Shaping a minibinder against an LTD domain-containing protein

A tyrosine, flanked by a lysine and an arginine, marks the chosen site on this LTD domain-containing protein. From that positively charged patch, the surface runs across strands and loops rich in glycine, serine and threonine. Nothing was tested at the bench, so all the structures and binding effects described here are model predictions.

The target sequence: MTIAVGGSLVAAAPAQAAPAVMITKVYYDSPGSDKGSNSSLNAEYVRLTNKRSTVINLKGWYVRDKAGYTYKFTSDYRVGAGTSIIIHTGKGTNRGTQRYWGRSWYVWNNTGDTAYLRNSSGSLVDSCTWRSRGSGYTYC

The starting binder, 68 residues long: DDDDDDEDSAELMAEYVAIWTKFSTAALLRLLSFYRRLAARSRSGMSREEREALQLLQRMLSKRGVAV

Predicted starting complex, target first:
Amino acid sequence: MTIAVGGSLVAAAPAQAAPAVMITKVYYDSPGSDKGSNSSLNAEYVRLTNKRSTVINLKGWYVRDKAGYTYKFTSDYRVGAGTSIIIHTGKGTNRGTQRYWGRSWYVWNNTGDTAYLRNSSGSLVDSCTWRSRGSGYTYC
Amino acid sequence: DDDDDDEDSAELMAEYVAIWTKFSTAALLRLLSFYRRLAARSRSGMSREEREALQLLQRMLSKRGVAV
Repeated sequence: MTIAVGGSLVAAAPAQAAPAVMITKVYYDSPGSDKGSNSSLNAEYVRLTNKRSTVINLKGWYVRDKAGYTYKFTSDYRVGAGTSIIIHTGKGTNRGTQRYWGRSWYVWNNTGDTAYLRNSSGSLVDSCTWRSRGSGYTYC
Repeated sequence: DDDDDDEDSAELMAEYVAIWTKFSTAALLRLLSFYRRLAARSRSGMSREEREALQLLQRMLSKRGVAV
């Protein structure tokens, strides 16, 4: 929030504000031995958090991996101030903050990947990268 | 497994506290209204995390002296 007096001598370079919506967690390596089941697919997820104190409508926004697999919010989807939503990889019924990609296989690579969040104009809003097999999830 | 769900939910509530503590009371009241509309539309389908978040929000408003 504090603006650094950083100047661009031709244009001021204000302090970079946090994105309105951030990728705050990716659970990329579902636990357990039940690989490929819908339950296991749904243990893999991306968490998005609305950082503003106002509602944000995500219509037209999308999440994408390095390979180009895309989850897009194709209709109005309003996310409450300071709240998070979860995009599960597998099948399910969208309810409240719980969204379902509906895939039949995993998206997020355990040994490294990048999640990209883009707005309805296609502009990059946030990204989150992991490069090794850690605990199966990463905070961003 | 229920234990894993509880751990994820507690983590999420901690994140909400960190964010919501910085909100004005007016902003929290608008957020309460948003959560109440969610509950009305999907009461039986509201997730455990969503129910916990609503309860947390009510407690935070109560600590500010707001009856909810």

The binder's first helix lay against the target's strands, its second met the loop around the target's Gly80, and its third reached the target's Thr97. Each trial made substitutions in the reference, meaning the best design so far, and was compared with it.

The first trial changed tyrosine 16 to histidine and leucine 31 to lysine, and was predicted to weaken binding. The binder's Tyr16 had rested on the target's Thr83 and Ser84, while its Leu31 covered Gly80 and Ala81. The variant could not be placed reliably, so the cost of a smaller ring could not be separated from that of a new charge.

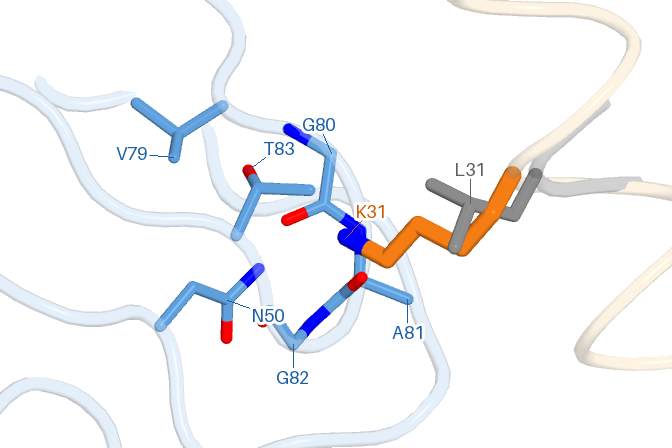
Leucine 31 to lysine, overlaid on the earlier pose near Gly80 and Ala81, with the old side chain gray, the new one orange and target residues blue. Throughout, dashed lines are the polar contacts of just the one model drawn; the text follows the consensus of the predictions, so the two can differ.

Glutamate 11 to tyrosine with arginine 30 to histidine was expected to hurt. The binder's Glu11 had formed salt bridges with the target's Lys25 and Arg47 and a hydrogen bond with Tyr139, whereas its Arg30 only grazed Ser53. No dependable pose emerged, but a neutral tyrosine cannot make salt bridges, which suggests one cause.

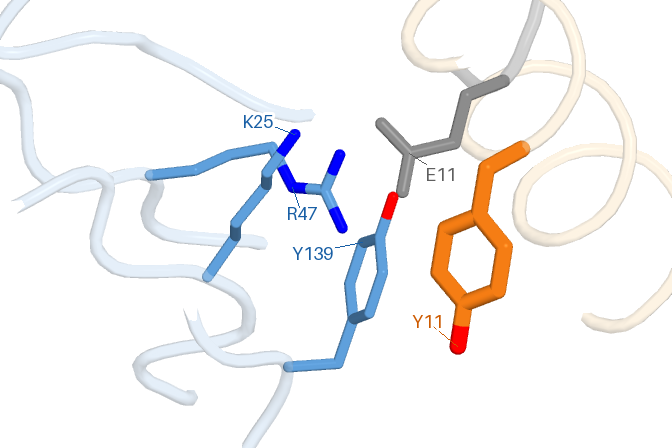
Glutamate 11 to tyrosine, beside the target's Lys25, Arg47 and Tyr139.

Next came tryptophan 20 to glutamine and glutamate 50 to asparagine, a pair inferior by the score. The binder's Trp20 had hydrogen bonded to the target backbone at Ala81 and Gly82, and its Glu50 to Thr97. Both replacements were smaller, but with the pose uncertain, their contacts were unknown.

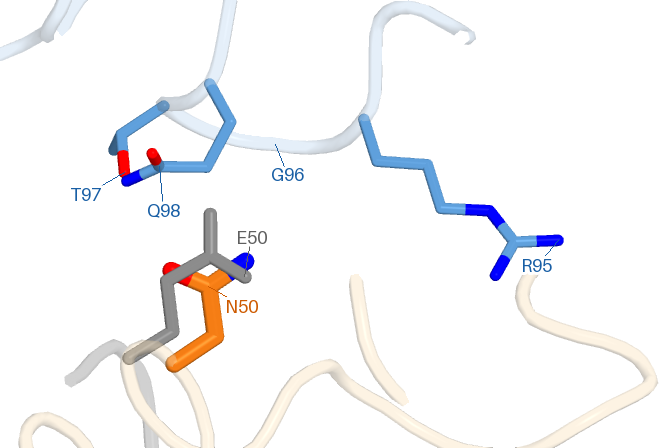
Glutamate 50 to asparagine, overlaid on the earlier pose near the target's Gly96 and Thr97.

Weaker binding was predicted for tyrosine 16 to methionine with tryptophan 20 to phenylalanine. These substitutions removed the hydroxyl and ring NH available for bonding to the target's stretch from Ala81 to Ser84. The model found no convincing placement, and the starting design remained the reference.

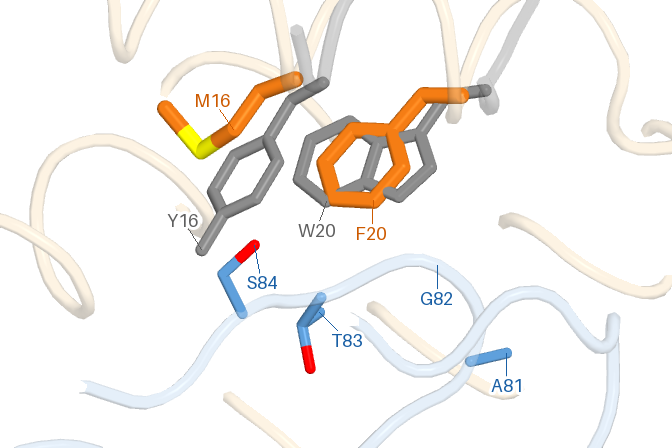
Tyrosine 16 to methionine and tryptophan 20 to phenylalanine, overlaid on the earlier pose along the target's Ala81 to Ser84.

The fifth trial combined tryptophan 20 to phenylalanine, threonine 21 to serine, leucine 31 to asparagine and glutamine 58 to glutamate, and was predicted to strengthen binding greatly. Where the binder's Leu31 had only leaned on the loop, Asn31 hydrogen bonded to the target backbone at Ser53 and Ala81. A short amide suits exposed backbone, which offers polar partners. The binder's Phe20 gave up the tryptophan's hydrogen bonds and rested on Ala81, while positions 21 and 58 had no lasting target contact before or after.

The pose also shifted. The binder's Tyr16 left the target's Ser84 and bonded to Thr83, its Glu15 and Ile19 reached Thr49 and Lys51, and its Asp8 lost the salt bridge to Lys25. No substitution could take sole credit, and all four entered the new reference.

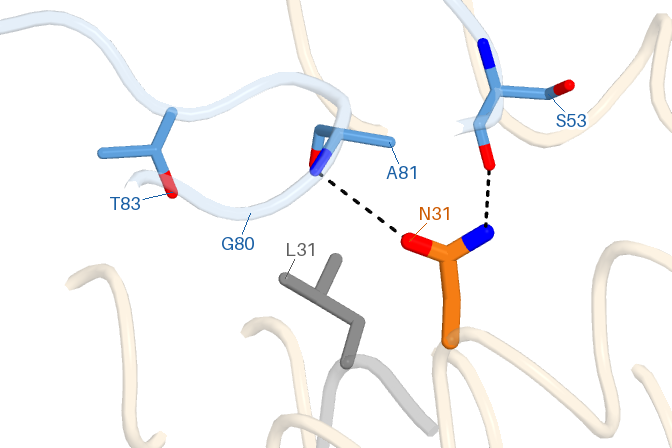
Leucine 31 to asparagine, among the target's Ser53, Gly80, Ala81 and Thr83.

Glutamate 11 to glutamine with tyrosine 16 to threonine was far inferior by the score. The binder's Gln11 kept the hydrogen bond to the target's Tyr139 but lost the salt bridge to Arg47. Its Thr16 bonded to the backbone of Gly82, without the tyrosine's packing there or its hold on Thr83. New contacts elsewhere, including Asp8 returning to the target's Lys25, evidently did not make up for the losses.

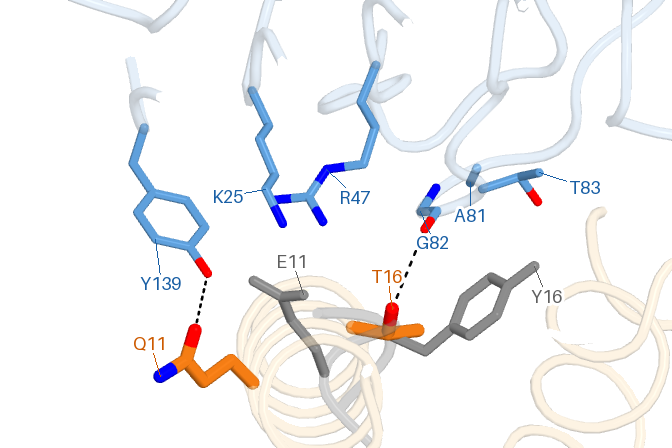
Glutamate 11 to glutamine and tyrosine 16 to threonine, with the target's Arg47, Gly82, Thr83 and Tyr139.

Changing phenylalanine 20 to tyrosine and phenylalanine 23 to glycine was expected to hurt badly. Both binder rings had touched the target's Ala81, and Phe23 also lay against Arg52 and Ser53. Glycine would erase that packing and loosen the binder's loop, although no trustworthy pose was available to confirm this.

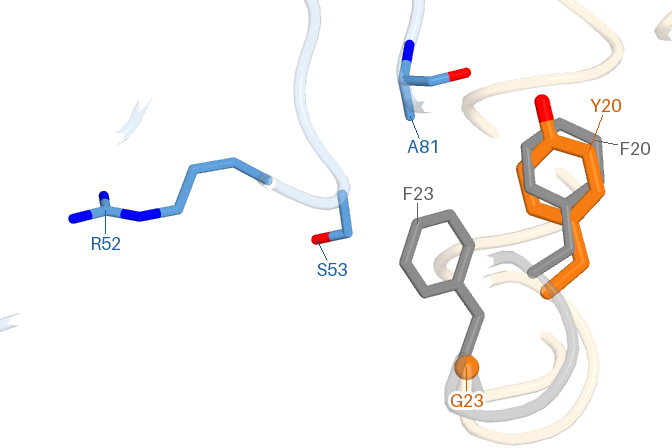
Phenylalanine 23 to glycine and phenylalanine 20 to tyrosine, overlaid on the earlier pose by the target's Arg52, Ser53 and Ala81.

Tyrosine 16 to tryptophan, phenylalanine 34 to leucine, tyrosine 35 to phenylalanine and glutamate 50 to glutamine were together predicted to weaken binding sharply. The binder's Tyr16 and Tyr35 had both hydrogen bonded to the target's Thr83, which Glu50 also touched, and its Phe34 had covered Val55, Arg78 and Gly80. Losing both hydroxyls was a plausible cause, but the variant had no settled pose.

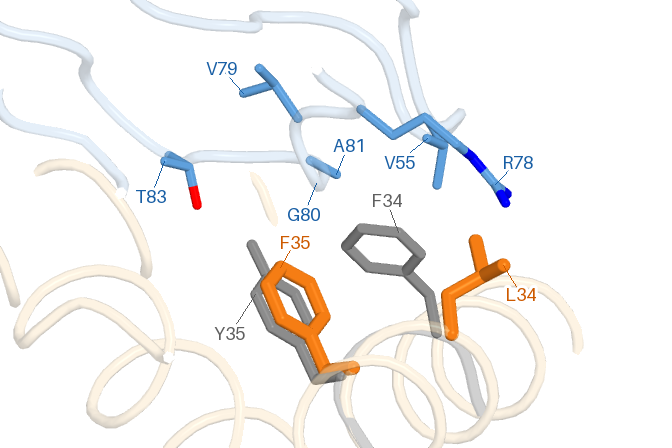
Phenylalanine 34 to leucine and tyrosine 35 to phenylalanine, overlaid on the earlier pose near the target's Val55, Gly80 and Thr83.

Glutamate 11 to tyrosine and arginine 30 to histidine returned, this time on the current reference, and came out far inferior by the score. Again the placement was unreliable. Every replacement of the binder's Glu11 had removed the charge facing the target's Arg47, hinting that this charge mattered, though none was tested alone.

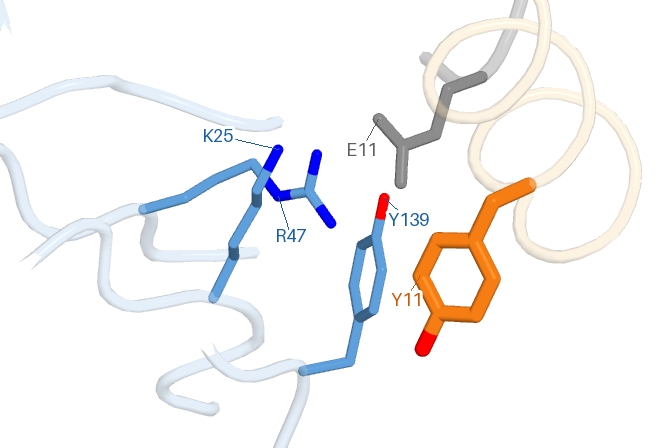
Glutamate 11 to tyrosine, with the target's Lys25, Arg47 and Tyr139.

The tenth trial, aspartate 4 to isoleucine with leucine 12 to isoleucine, was expected to help. The binder's Asp4 had made no stable contact, but Ile4 settled on the target's Ile86, one greasy side chain against another. Its Ile12 kept the leucine's contact with Arg47 and added Ser84. Nearby, the binder's Asp8 gained salt bridges to Lys25 and Arg47 and a hydrogen bond to Tyr45. These gains apparently outweighed the binder's Phe20 leaving Ala81 and its Glu50 leaving Thr83, and both isoleucines joined the reference.

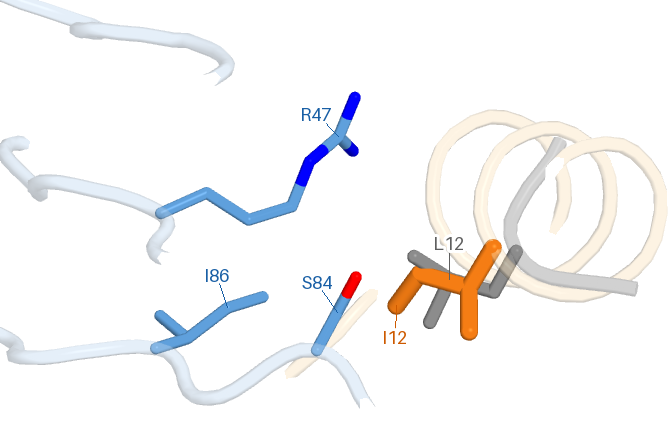
Leucine 12 to isoleucine, near the target's Arg47, Ser84 and Ile86.

A large loss of binding was predicted for isoleucine 4 to valine with phenylalanine 23 to tyrosine. Valine offered less surface to the target's Ile86, and tyrosine added a hydroxyl to the ring lying against Arg52, Ser53 and Ala81. The earlier contacts did not explain so large an effect from such modest changes, and no clear pose emerged.

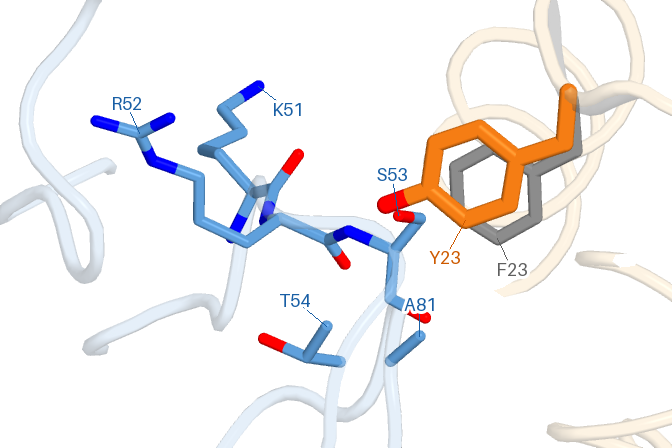
Phenylalanine 23 to tyrosine, overlaid on the earlier pose near the target's Arg52, Ser53 and Ala81.

Isoleucine 19 to glutamate with glutamate 50 to histidine was expected to hurt considerably. The binder's Ile19 had sat against the target's Lys51 and Gly82, and its Glu50 against Thr97. An acid near a lysine might look attractive, but burying a charge against glycine can be costly. The pose was too uncertain to check that idea.

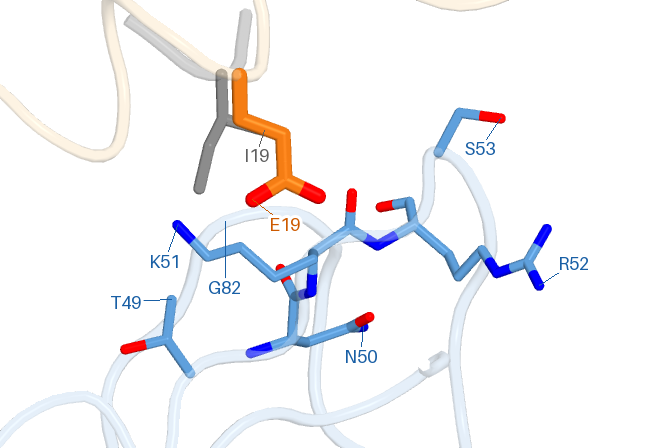
Isoleucine 19 to glutamate, overlaid on the earlier pose by the target's Lys51 and Gly82.

The variant carrying aspartate 8 to valine and phenylalanine 34 to isoleucine was much inferior by the score. Valine could not reproduce the binder's polar links to the target's Lys25, Arg47 and Tyr45, and isoleucine lacked the flat face that had spanned Val55 and Arg78 through Gly80. Either could have contributed, as the model gave no firm placement.

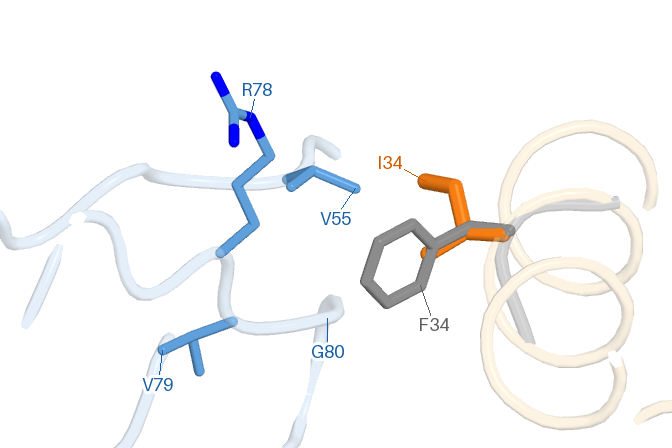
Phenylalanine 34 to isoleucine, overlaid on the earlier pose at the target's Val55, Arg78, Val79 and Gly80.

Alanine 27 to glutamine with phenylalanine 34 to tyrosine was predicted to strengthen binding. The binder's Ala27 had only brushed the target's Ser53, whereas the longer Gln27 lay against it and formed a hydrogen bond. Its Tyr34 kept a ring on Val55 and Gly80 but no longer touched Arg78 or Val79. The new bond was a likely contributor, though not isolated, and both substitutions were carried into the reference.

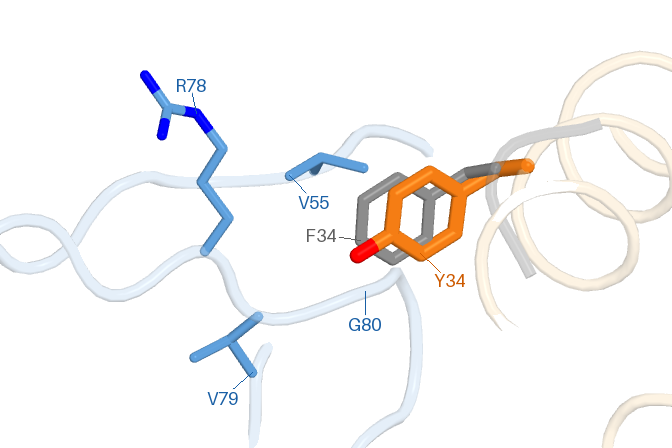
Phenylalanine 34 to tyrosine, beside the target's Val55, Arg78, Val79 and Gly80.

Glutamate 15 to arginine and isoleucine 19 to arginine were expected to hurt a great deal. The binder's Glu15 had touched the target's Thr49 and formed a salt bridge with Lys51, which Ile19 also contacted. Placing arginines beside that lysine probably turned attraction into repulsion, though the pose was unresolved.

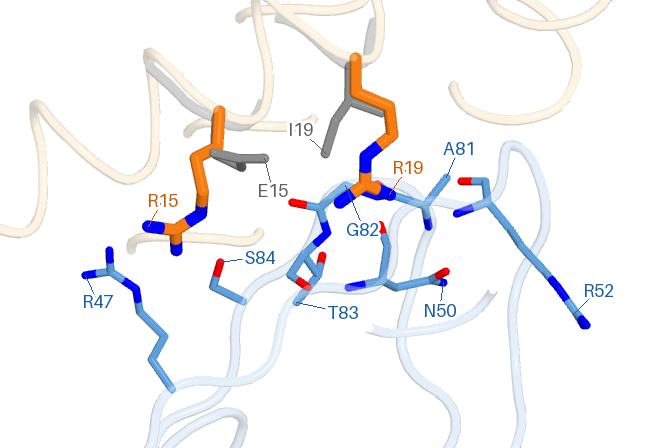
Isoleucine 19 to arginine and glutamate 15 to arginine, overlaid on the earlier pose near the target's Arg47, Arg52 and Gly82.

Phenylalanine 23 to tyrosine with asparagine 31 to leucine was far inferior by the score and yielded no reliable pose. Leucine could not keep the binder's hydrogen bond to the target backbone at Ser53. However, tyrosine at position 23, facing Arg52, Ser53 and Ala81, had appeared in an earlier losing pair, so the blame stayed undivided.

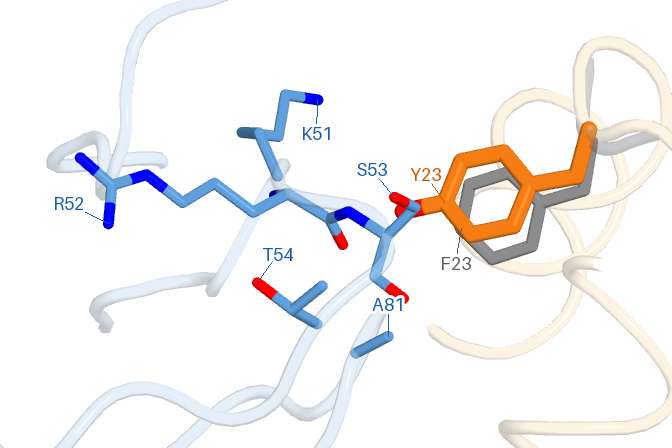
Phenylalanine 23 to tyrosine, overlaid on the earlier pose beside the target's Arg52, Ser53 and Ala81.

The best design overall came from the fourteenth trial. It was far superior to the start by the score, with a confidently modelled interface in which the binder's Asp3 also paired with the target's Arg95 and hydrogen bonded to Tyr100.

The final sequence: DDDIDDEDSAEIMAEYVAIFSKFSTAQLLRNLSYYRRLAARSRSGMSREEREALQLLERMLSKRGVAV

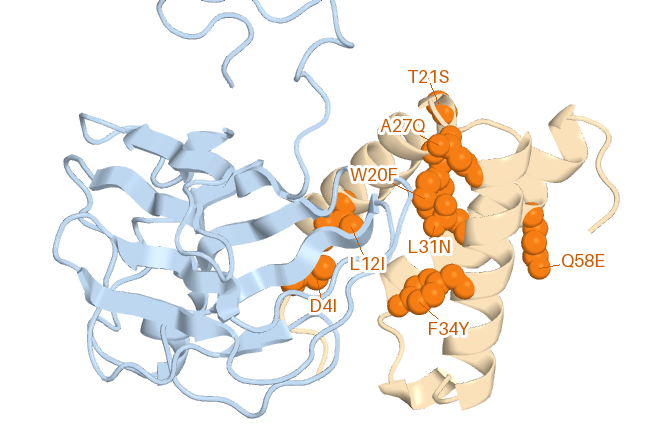
The final complex, with the target pale blue, the binder pale orange and side chains that differ from the start as orange spheres.

For this target, the predictions favored acids at binder positions 8, 11 and 15, facing the target's Lys25, Arg47 and Lys51. They favored isoleucines at binder positions 4, 12 and 19, against Ile86, Ser84 and Gly82. The target's loops suited flat rings, namely the binder's Phe23 and an aromatic at 34, while the binder's Tyr16 and Tyr35 supplied hydrogen bonds to Thr83. Amides at binder positions 27 and 31 matched the target's Ser53 and its backbone.

The predictions argued against neutralizing or reversing those acids, charging position 19, or replacing the rings at 16, 23 and 34 with nonaromatic side chains. Even tyrosine at 23 appeared only in losing variants. Because substitutions always came in groups, each of these preferences remains an inference.